# A minibinder on the helical face of a MerR-type domain

The surface this binder covers is a long, mostly helical stretch of an HTH merR-type domain-containing protein from Methyloligella. Leucines, isoleucines and valines run along it, with acidic side chains near one end and basic ones toward the other. The 78-residue minibinder meets it mainly through helix 1, helix 3 and a C-terminal tail.

Target sequence: MLDERDLVSKVEQLTVTRLRVWVSEGWIRPADTDAKAYSEADLARAALIRDLVDDLGVNEEEVPVILNLIDQIHGLRSELRVLVEAINELSDDSRTQLKERISLRRSKRIG

Starting binder: LADRVFEILYKHLGGKEVSEEDKEFIRSKFRRAVEEASKRGLLSSISDIIIILLPRLANFIVVEFLRNLGLDDLIPNL

Co-folded model of the target and the binder:
């Protein structure tokens, strides 16, 4: 876990004041709302927001929309990783059969 | 500008199993989409460019998924 100073020191051009604004806006949501403790995921999110605002010049009113879309992408990745783990517990023969069924369905339409 | 948006968001959303060939394939699709939108006058802010990119970046998730399942030969069909 990182404190505010650790997080700020690891993100280019970030200050404690800016970090606290982003938390108050809900752009960064630490697990403990009273927290001075931030996760590595919070660090990654702070770096993302800095890049969007300072590097790319995203309008601040659009940041929540972009973050929401990115959060949906992260959620999809997490769900697929669970499926990958379950599928990788199958036998080699079952995985080969699955691969062929997927390829066949992508080349055909149910008609 | 399209390439800068791509590199910044790829830094945050790119998968570890994505080859440089896969990355460049997705970049080219993104660049074409941005060029088409630009020709039609549909780009009014940097956020429009990011919104065009995000569906293409979801392809990195699909590439990662396919590689982890050993289905690499399906990647070019994305």
């Amino acid at each position: 876990m990182l404190d505010e100073r650790d997080l700020v020191s690891k993100v280019e051009q970030l200050t404690v004041t800016r970090l606290r604004v982003w938390v108050s806006e809900g752009w960064i949501r630490p697990a403990d709302t009273d927290a001075k403790a931030y996760s590595e995921a919070d660090l990654a999110r702070a770096a993302l927001i800095r890049d969007l605002v300072d590097d790319l010049g995203v309008n601040e009113e659009e940041v929540p929309v972009i973050l929401n879309l990115i959060d949906q992408i992260h959620g999809l990745r997490s769900e697929l990783r669970v499926l990958v783990e379950a599928i990788n517990e199958l036998s080699d023969d079952s995985r080969t059969q699955l691969k062929e069924r997927i390829s066949l369905r992508r080349s055909k339409r149910i008609g | 500008l399209a390439d800068r948006v791509f590199e910044i968001l790829y830094k945050h959303l790119g998968g570890k199993e994505v080859s440089e060939e896969d990355k460049e394939f997705i970049r080219s699709k993104f660049r074409r989409a941005v060029e088409e939108a630009s020709k039609r006058g549909l780009l009014s802010s940097i956020s429009d460019i990011i919104i065009i990119l995000l569906p293409r970046l979801a392809n990195f998730i699909v590439v990662e998924f396919l590689r982890n399942l050993g289905l690499d030969d399906l990647i070019p069909n994305l």

The structures here are computed, and every change in binding is a prediction, with no measurement behind it. Each variant makes its swaps in the running best, initially the starting binder, and is compared with it.

## Along the binder's two contact helices

The first variant pairs H12Y with I61V. The binder's H12 rests on the target's A47 and L48 and hydrogen-bonds to D51, while its I61 lies against the target's I73 and R77. Predicted affinity holds level, and neither swap is kept. The tyrosine reaches the target's A44, R45, L48, I70 and H74 but gives up the hydrogen bond, and the valine trades target I73 for L76. The gains and losses may simply cancel.

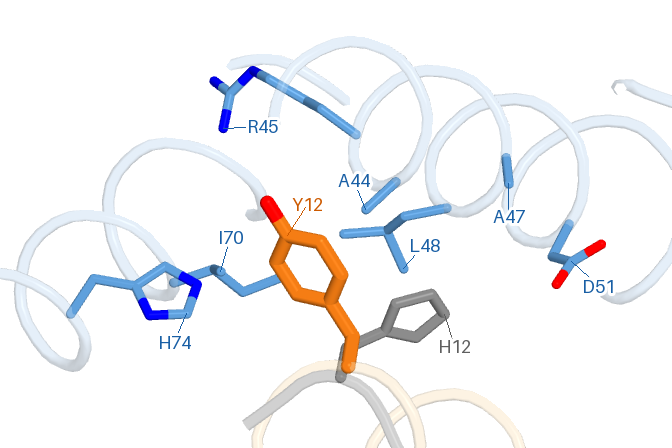
H12Y among target A44, R45, A47, L48, D51, I70 and H74, with the old side chain gray, the new one orange and the target's residues blue. The close-ups each come from a single predicted structure, whose polar contacts are dashed; the discussion ignores those that don't recur across predictions.

Next come R4V and I50V, at an arginine that forms a salt bridge with target D55 and an isoleucine that sits on target I66. This variant is predicted to bind about as well, leaving the running best in place. V4 only grazes the target's L56, and V50 still covers I66. The binder's E64 also loses its salt bridge to target R77, which suggests that neither ion pair is essential.

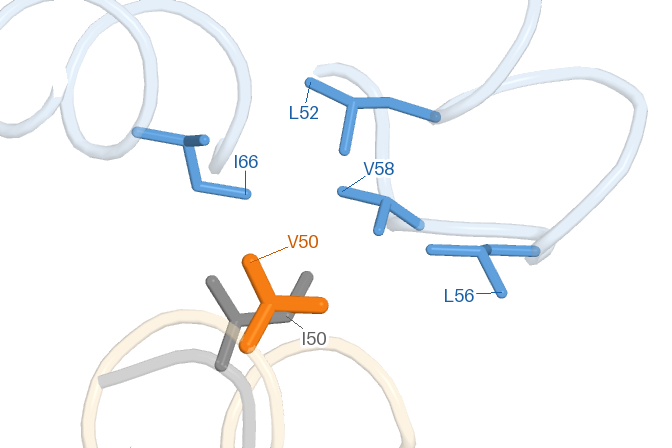
I50V beside target L52, L56, V58 and I66.

I8K and L69W act at opposite ends of the site. The binder's I8 nestles against target D51, D55 and L56, and its L69 against target V84 and I87. Predicted binding barely moves, so both swaps are dropped. K8 pairs with D55 and still touches L56, but comes near the like charge of target R50. The tryptophan leaves V84 and spreads over the target's I87, L98, K99 and I102, a wider footprint with no net benefit in this pairing.

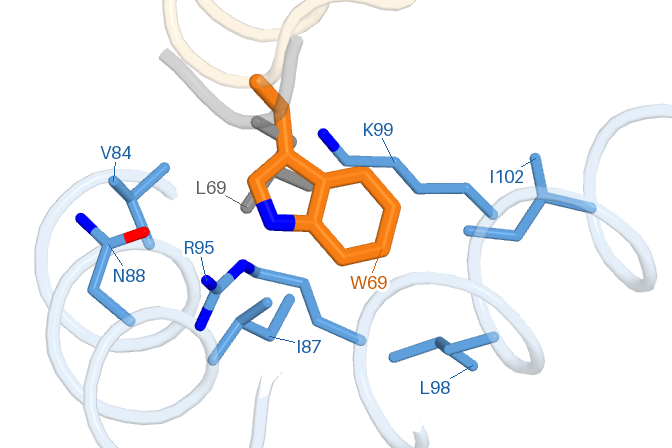
L69W with target V84, I87, N88, R95, L98, K99 and I102.

L54K replaces a leucine lying on target L69 and I73, and its partner L74H replaces a tail leucine touching target R106. Again the predicted affinity is essentially unchanged, and the running best stands. Lysine keeps both nonpolar contacts and hydrogen-bonds to target Q72, so its long carbon chain probably stands in for leucine. The new histidine holds R106 through a backbone hydrogen bond.

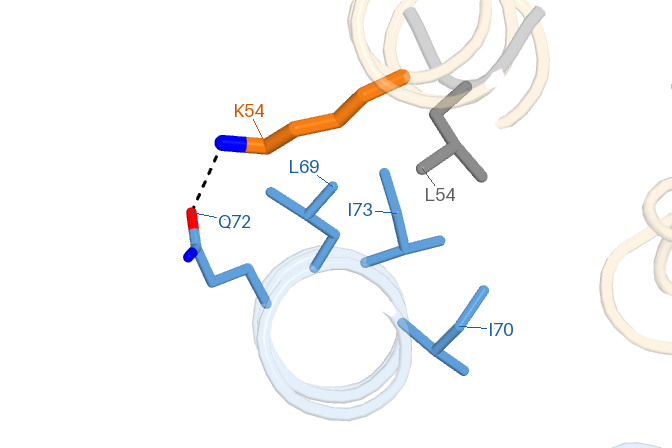
L54K next to target L69, I70, Q72 and I73.

## The acidic end, the basic end and the stripe between

In I46F with L74E, the binder changes the isoleucine covering target L56 and V58, along with the tail leucine at target R106. The pair is predicted to bind more weakly and is set aside. E74 contacts both S103 and R106 on the target, but F46 loses V58 and hardly reaches L56. A rigid ring may fit this patch poorly, although the glutamate could share the blame.

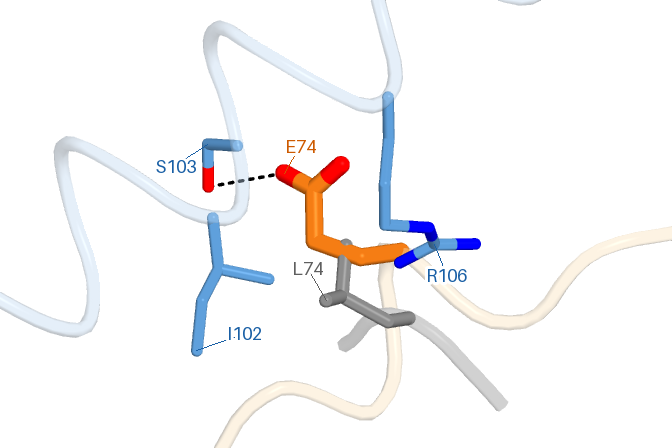
L74E near target I102, S103 and R106.

H12R returns to the histidine by target A47, L48 and D51, this time with N77S, at a binder asparagine that just brushes target R106. Predicted affinity decreases, and the swaps go no further. R12 keeps the packing and forms a salt bridge with D51, while the binder's K11 loses its own bridge to that aspartate. S77 makes no lasting contact. One ion pair seems to replace another, which leaves the decline without a clear explanation.

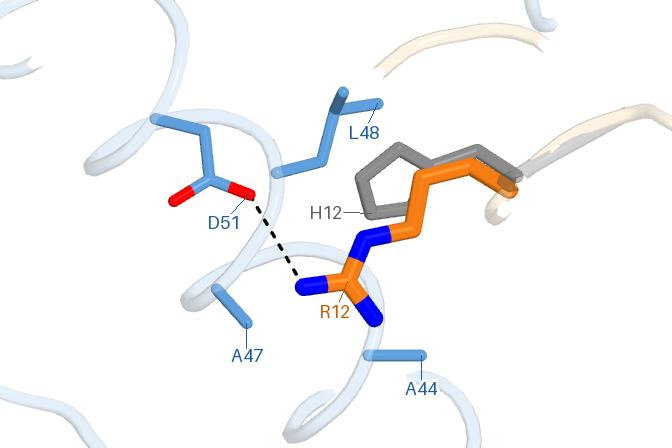
H12R with target A44, A47, L48 and D51.

Both I50L and F65E fall in helix 3, where I50 touches target I66 and F65 covers target L80 and V84. The result is predicted to bind more weakly than the running best, which stays. L50 keeps I66 and adds target L52. E65 turns to the target's R77 and R81 for salt bridges, abandoning the ring's nonpolar contacts. Those bridges may be poor compensation for uncovering a greasy patch, though the two swaps cannot be separated.

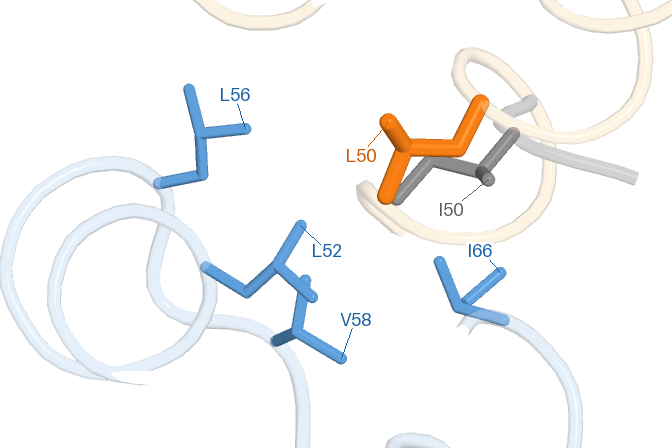
I50L among target L52, L56, V58 and I66.

K11F removes the lysine paired with target D51, and G14S adds a side chain where the binder skims target R77. Predicted binding stays much the same, and neither is adopted. The phenylalanine finds no steady partner, and the serine still only skims R77. Like the bridge from binder R4, the one from K11 looks dispensable.

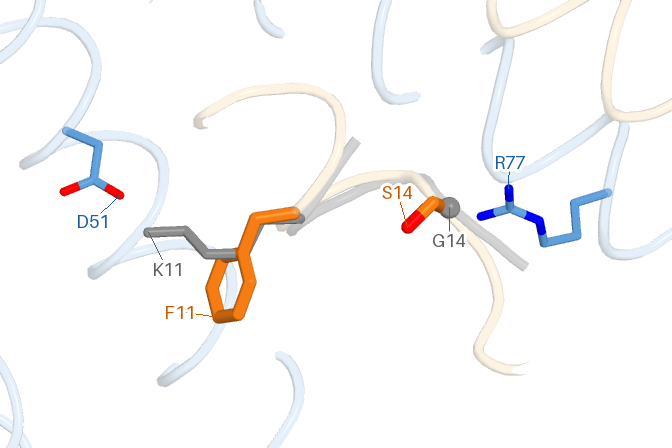
K11F and G14S with target D51 and R77.

The next variant combines S47F and I50H. The binder's S47 hydrogen-bonds to target E62, and its I50, a turn along, rests on target I66. Here predicted affinity decreases, so the pair is discarded. F47 lies across the target's E62, V65 and I66 without the hydrogen bond, and H50 sits against target L52 and I66. A polar ring between nonpolar side chains is a plausible cost, as is the bulk of the phenylalanine.

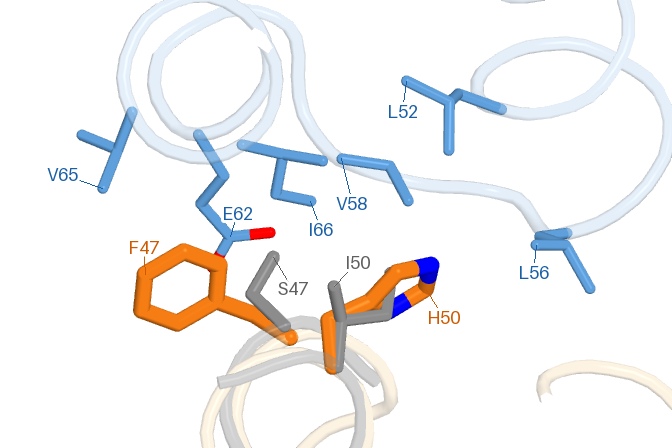
I50H and S47F beside target L52, L56, V58, E62, V65 and I66.

## Around the target's L52, L56 and R77

L9K alters a binder leucine in glancing contact with target L48 and L52, while N68S shortens an asparagine lying on target V84. This variant is predicted to bind far more weakly and is not kept. The model cannot place it on the target with confidence, so there are no new contacts to read. A charge at position 9 might disturb nonpolar packing or the binder's own fold, but that is conjecture.

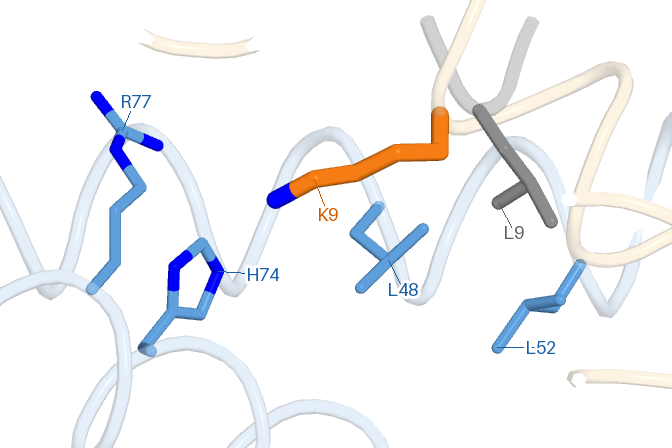
L9K with target L48, L52, H74 and R77.

I8L comes with L54D, changing the isoleucine against target D51, D55 and L56 and the leucine on target L69 and I73. Predicted affinity decreases sharply, and the running best is unchanged. No reliable bound arrangement emerges here either. Aspartate is the likelier culprit on chemical grounds: unlike the lysine tolerated at position 54, it has no long carbon chain to lay on the target and keep its charge at a distance. A contribution from I8L remains possible.

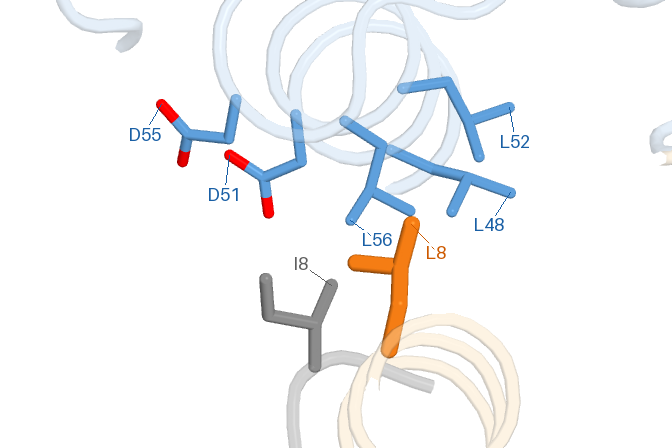
I8L among target L48, D51, L52, D55 and L56.

V5L and I46M both border target L56, which the binder's V5 touches lightly and its I46 covers together with target V58. The variant is predicted to bind more weakly, and both swaps are left behind. L5 now presses on L56, and M46 keeps L56 but loses V58. Phenylalanine lost the same contact, hinting that a compact, branched side chain suits position 46.

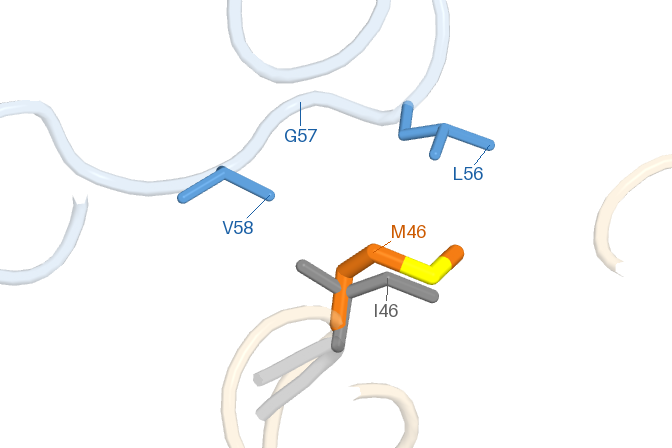
I46M beside target L56, G57 and V58.

L1M and K16L change the binder's first residue and a lysine in the loop after helix 1, neither of which has a stable contact with the target. Predicted affinity increases greatly, and this variant becomes the running best. M1 only brushes target L56, whereas L16 settles against target R77. Leucine can cover the carbon stem of an arginine, and removing lysine takes a positive charge from its neighborhood. That is an appealing explanation, but neither swap is tested alone. The gain comes even though the binder's E64 loses its bridge to R77.

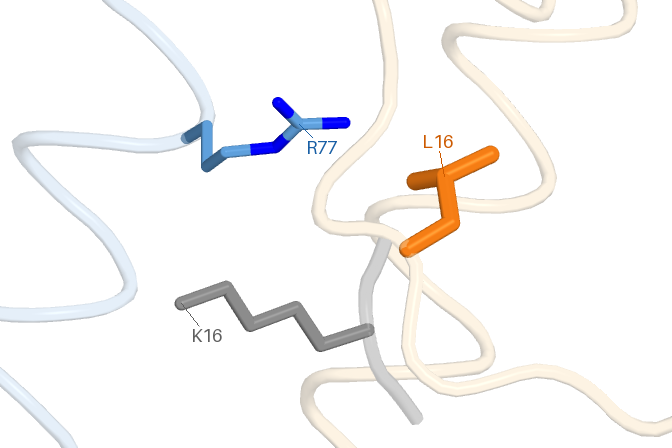
K16L at target R77, with the old binder laid onto the new pose.

## The binder's loops and the flanks of the site

With M1 and L16 in place, the next swaps are R4S and L74F. The binder's R4 pairs with target D55, and its L74 now lies on target S103 and R106, with a backbone hydrogen bond to the latter. There is no real change in predicted affinity, and neither swap is carried on. S4 gives up the salt bridge, again apparently at little cost. F74 reproduces the leucine's contacts, including a backbone bond that needs no particular side chain.

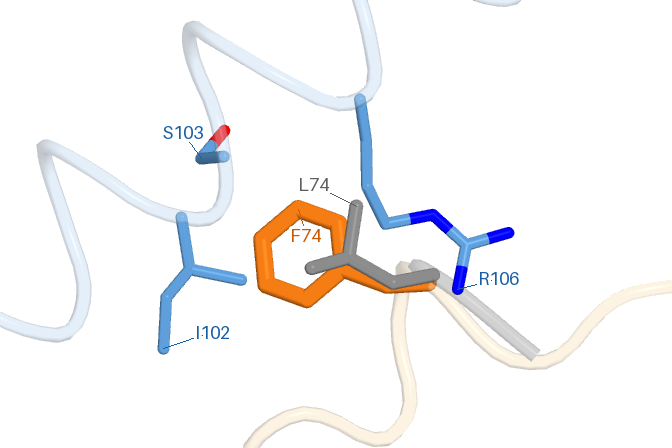
L74F near target I102, S103 and R106.

L13Y is paired with G70E. The binder's L13 touches target I70 and I73 and hydrogen-bonds through its backbone to R77, while its G70 lies at the fringe of target K99. This combination is predicted to bind more weakly and is passed over. Tyrosine shifts onto the target's I73 and H74, losing I70 and the backbone bond, and E70 barely reaches target R95 and K99. The larger ring may disturb the hold on R77, or the binder's loop may need glycine's flexibility.

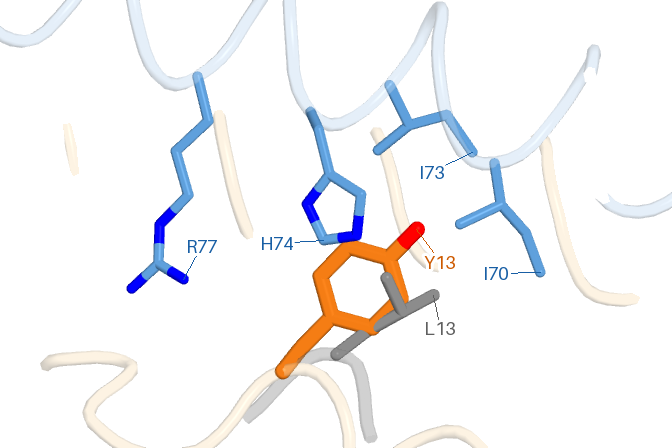
L13Y with target I70, I73, H74 and R77.

S47E and L69V follow. The serine hydrogen-bonds to target E62, and the leucine covers target V84 and I87 while its backbone bonds to K99. Predicted binding is about equal, so the running best remains. E47 lies along the target's V58, E62 and I66 and hydrogen-bonds to the backbone of N59. V69 keeps both nonpolar contacts, and the binder's G70 takes over the bond to K99. These replacements probably make up for what is lost.

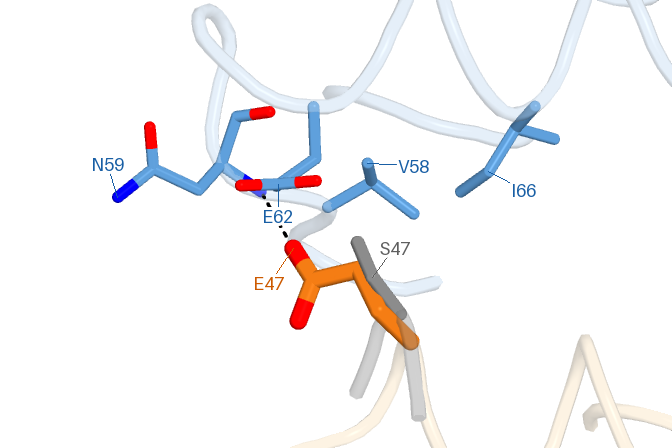
S47E beside target V58, N59, E62 and I66.

I46V trims the isoleucine on target L56 and V58, and F60L replaces a binder phenylalanine with no persistent target contact. The variant is predicted to bind more tightly and takes over as the running best. Valine holds both L56 and V58, in keeping with a preference for compact branching, while L60 stays off the target. Elsewhere, the binder's G15 gains a backbone hydrogen bond to target R77, and its E64 regains the salt bridge there. Either swap could be responsible, F60L perhaps by adjusting the binder's internal packing.

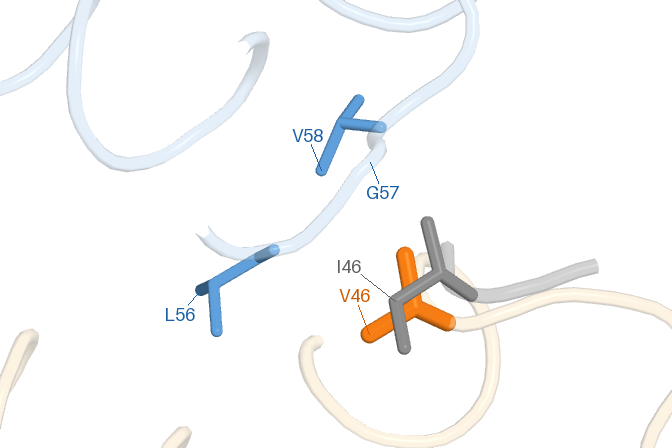
I46V next to target L56, G57 and V58.

Building on that, I8R changes the isoleucine at target D51, D55 and L56, and E17W changes a loop glutamate that grazes target R77. Predicted affinity decreases steeply, and the pair is rejected. R8 bridges to D55 and approaches target R50, but lysine did the same without a net penalty, so repulsion alone is an unconvincing cause. W17 lands on R77, while the binder's L16 and G15 both lose their contacts with it. The tryptophan may be displacing a better arrangement.

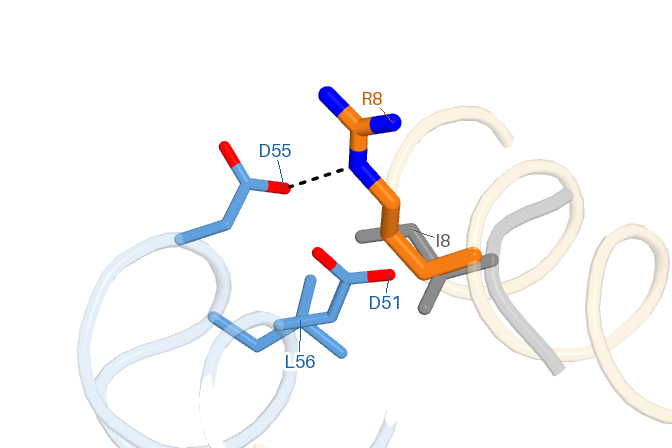
I8R with target D51, D55 and L56.

D73E and L78V alter two binder tail residues that have no regular contact with the target. The variant is predicted to bind about as tightly, and it is not retained. Neither new side chain engages the target, as might be expected of conservative swaps away from the contact surface.

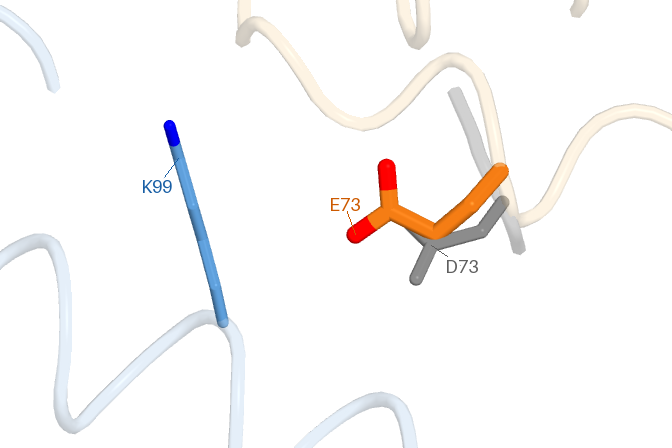
D73E with target K99.

## The whole interface

The best design overall is the I46V and F60L variant, which also inherits L1M and K16L. It is predicted to bind far more tightly than the starting binder, and its modelled interface is a confident one.

Final binder: MADRVFEILYKHLGGLEVSEEDKEFIRSKFRRAVEEASKRGLLSSVSDIIIILLPRLANLIVVEFLRNLGLDDLIPNL

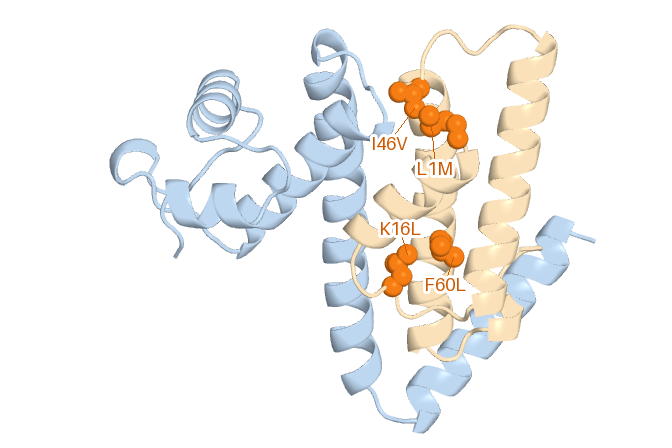
The whole final complex, with the target pale blue, the binder pale orange and the side chains that differ from the start as orange spheres.

The predictions favor a nonpolar spine along helix 3: binder V46 on target L56 and V58, I50 on target I66, L54 on target L69 and I73, and F65 on target L80 and V84. Compact, branched side chains look best at 46 and 50, and position 54 appears to need a carbon chain long enough to pack. In helix 1, the binder's V5 and I8 add cover for target L56.

They also favor a binder loop wrapped around target R77, with backbone hydrogen bonds from L13, G14 and G15 and a leucine at 16, while I61 and E64 meet the same arginine from helix 3. Binder positions 4, 11, 69 and 74 look more permissive, and added salt bridges bring no evident advantage.

Since every swap comes with a partner, the warnings are tentative. The predictions lean against phenylalanine or methionine at binder position 46, acidic side chains at 54 or 65, lysine at 9, and large rings at 13 or 17 that could disturb the loop's grip on the target's R77.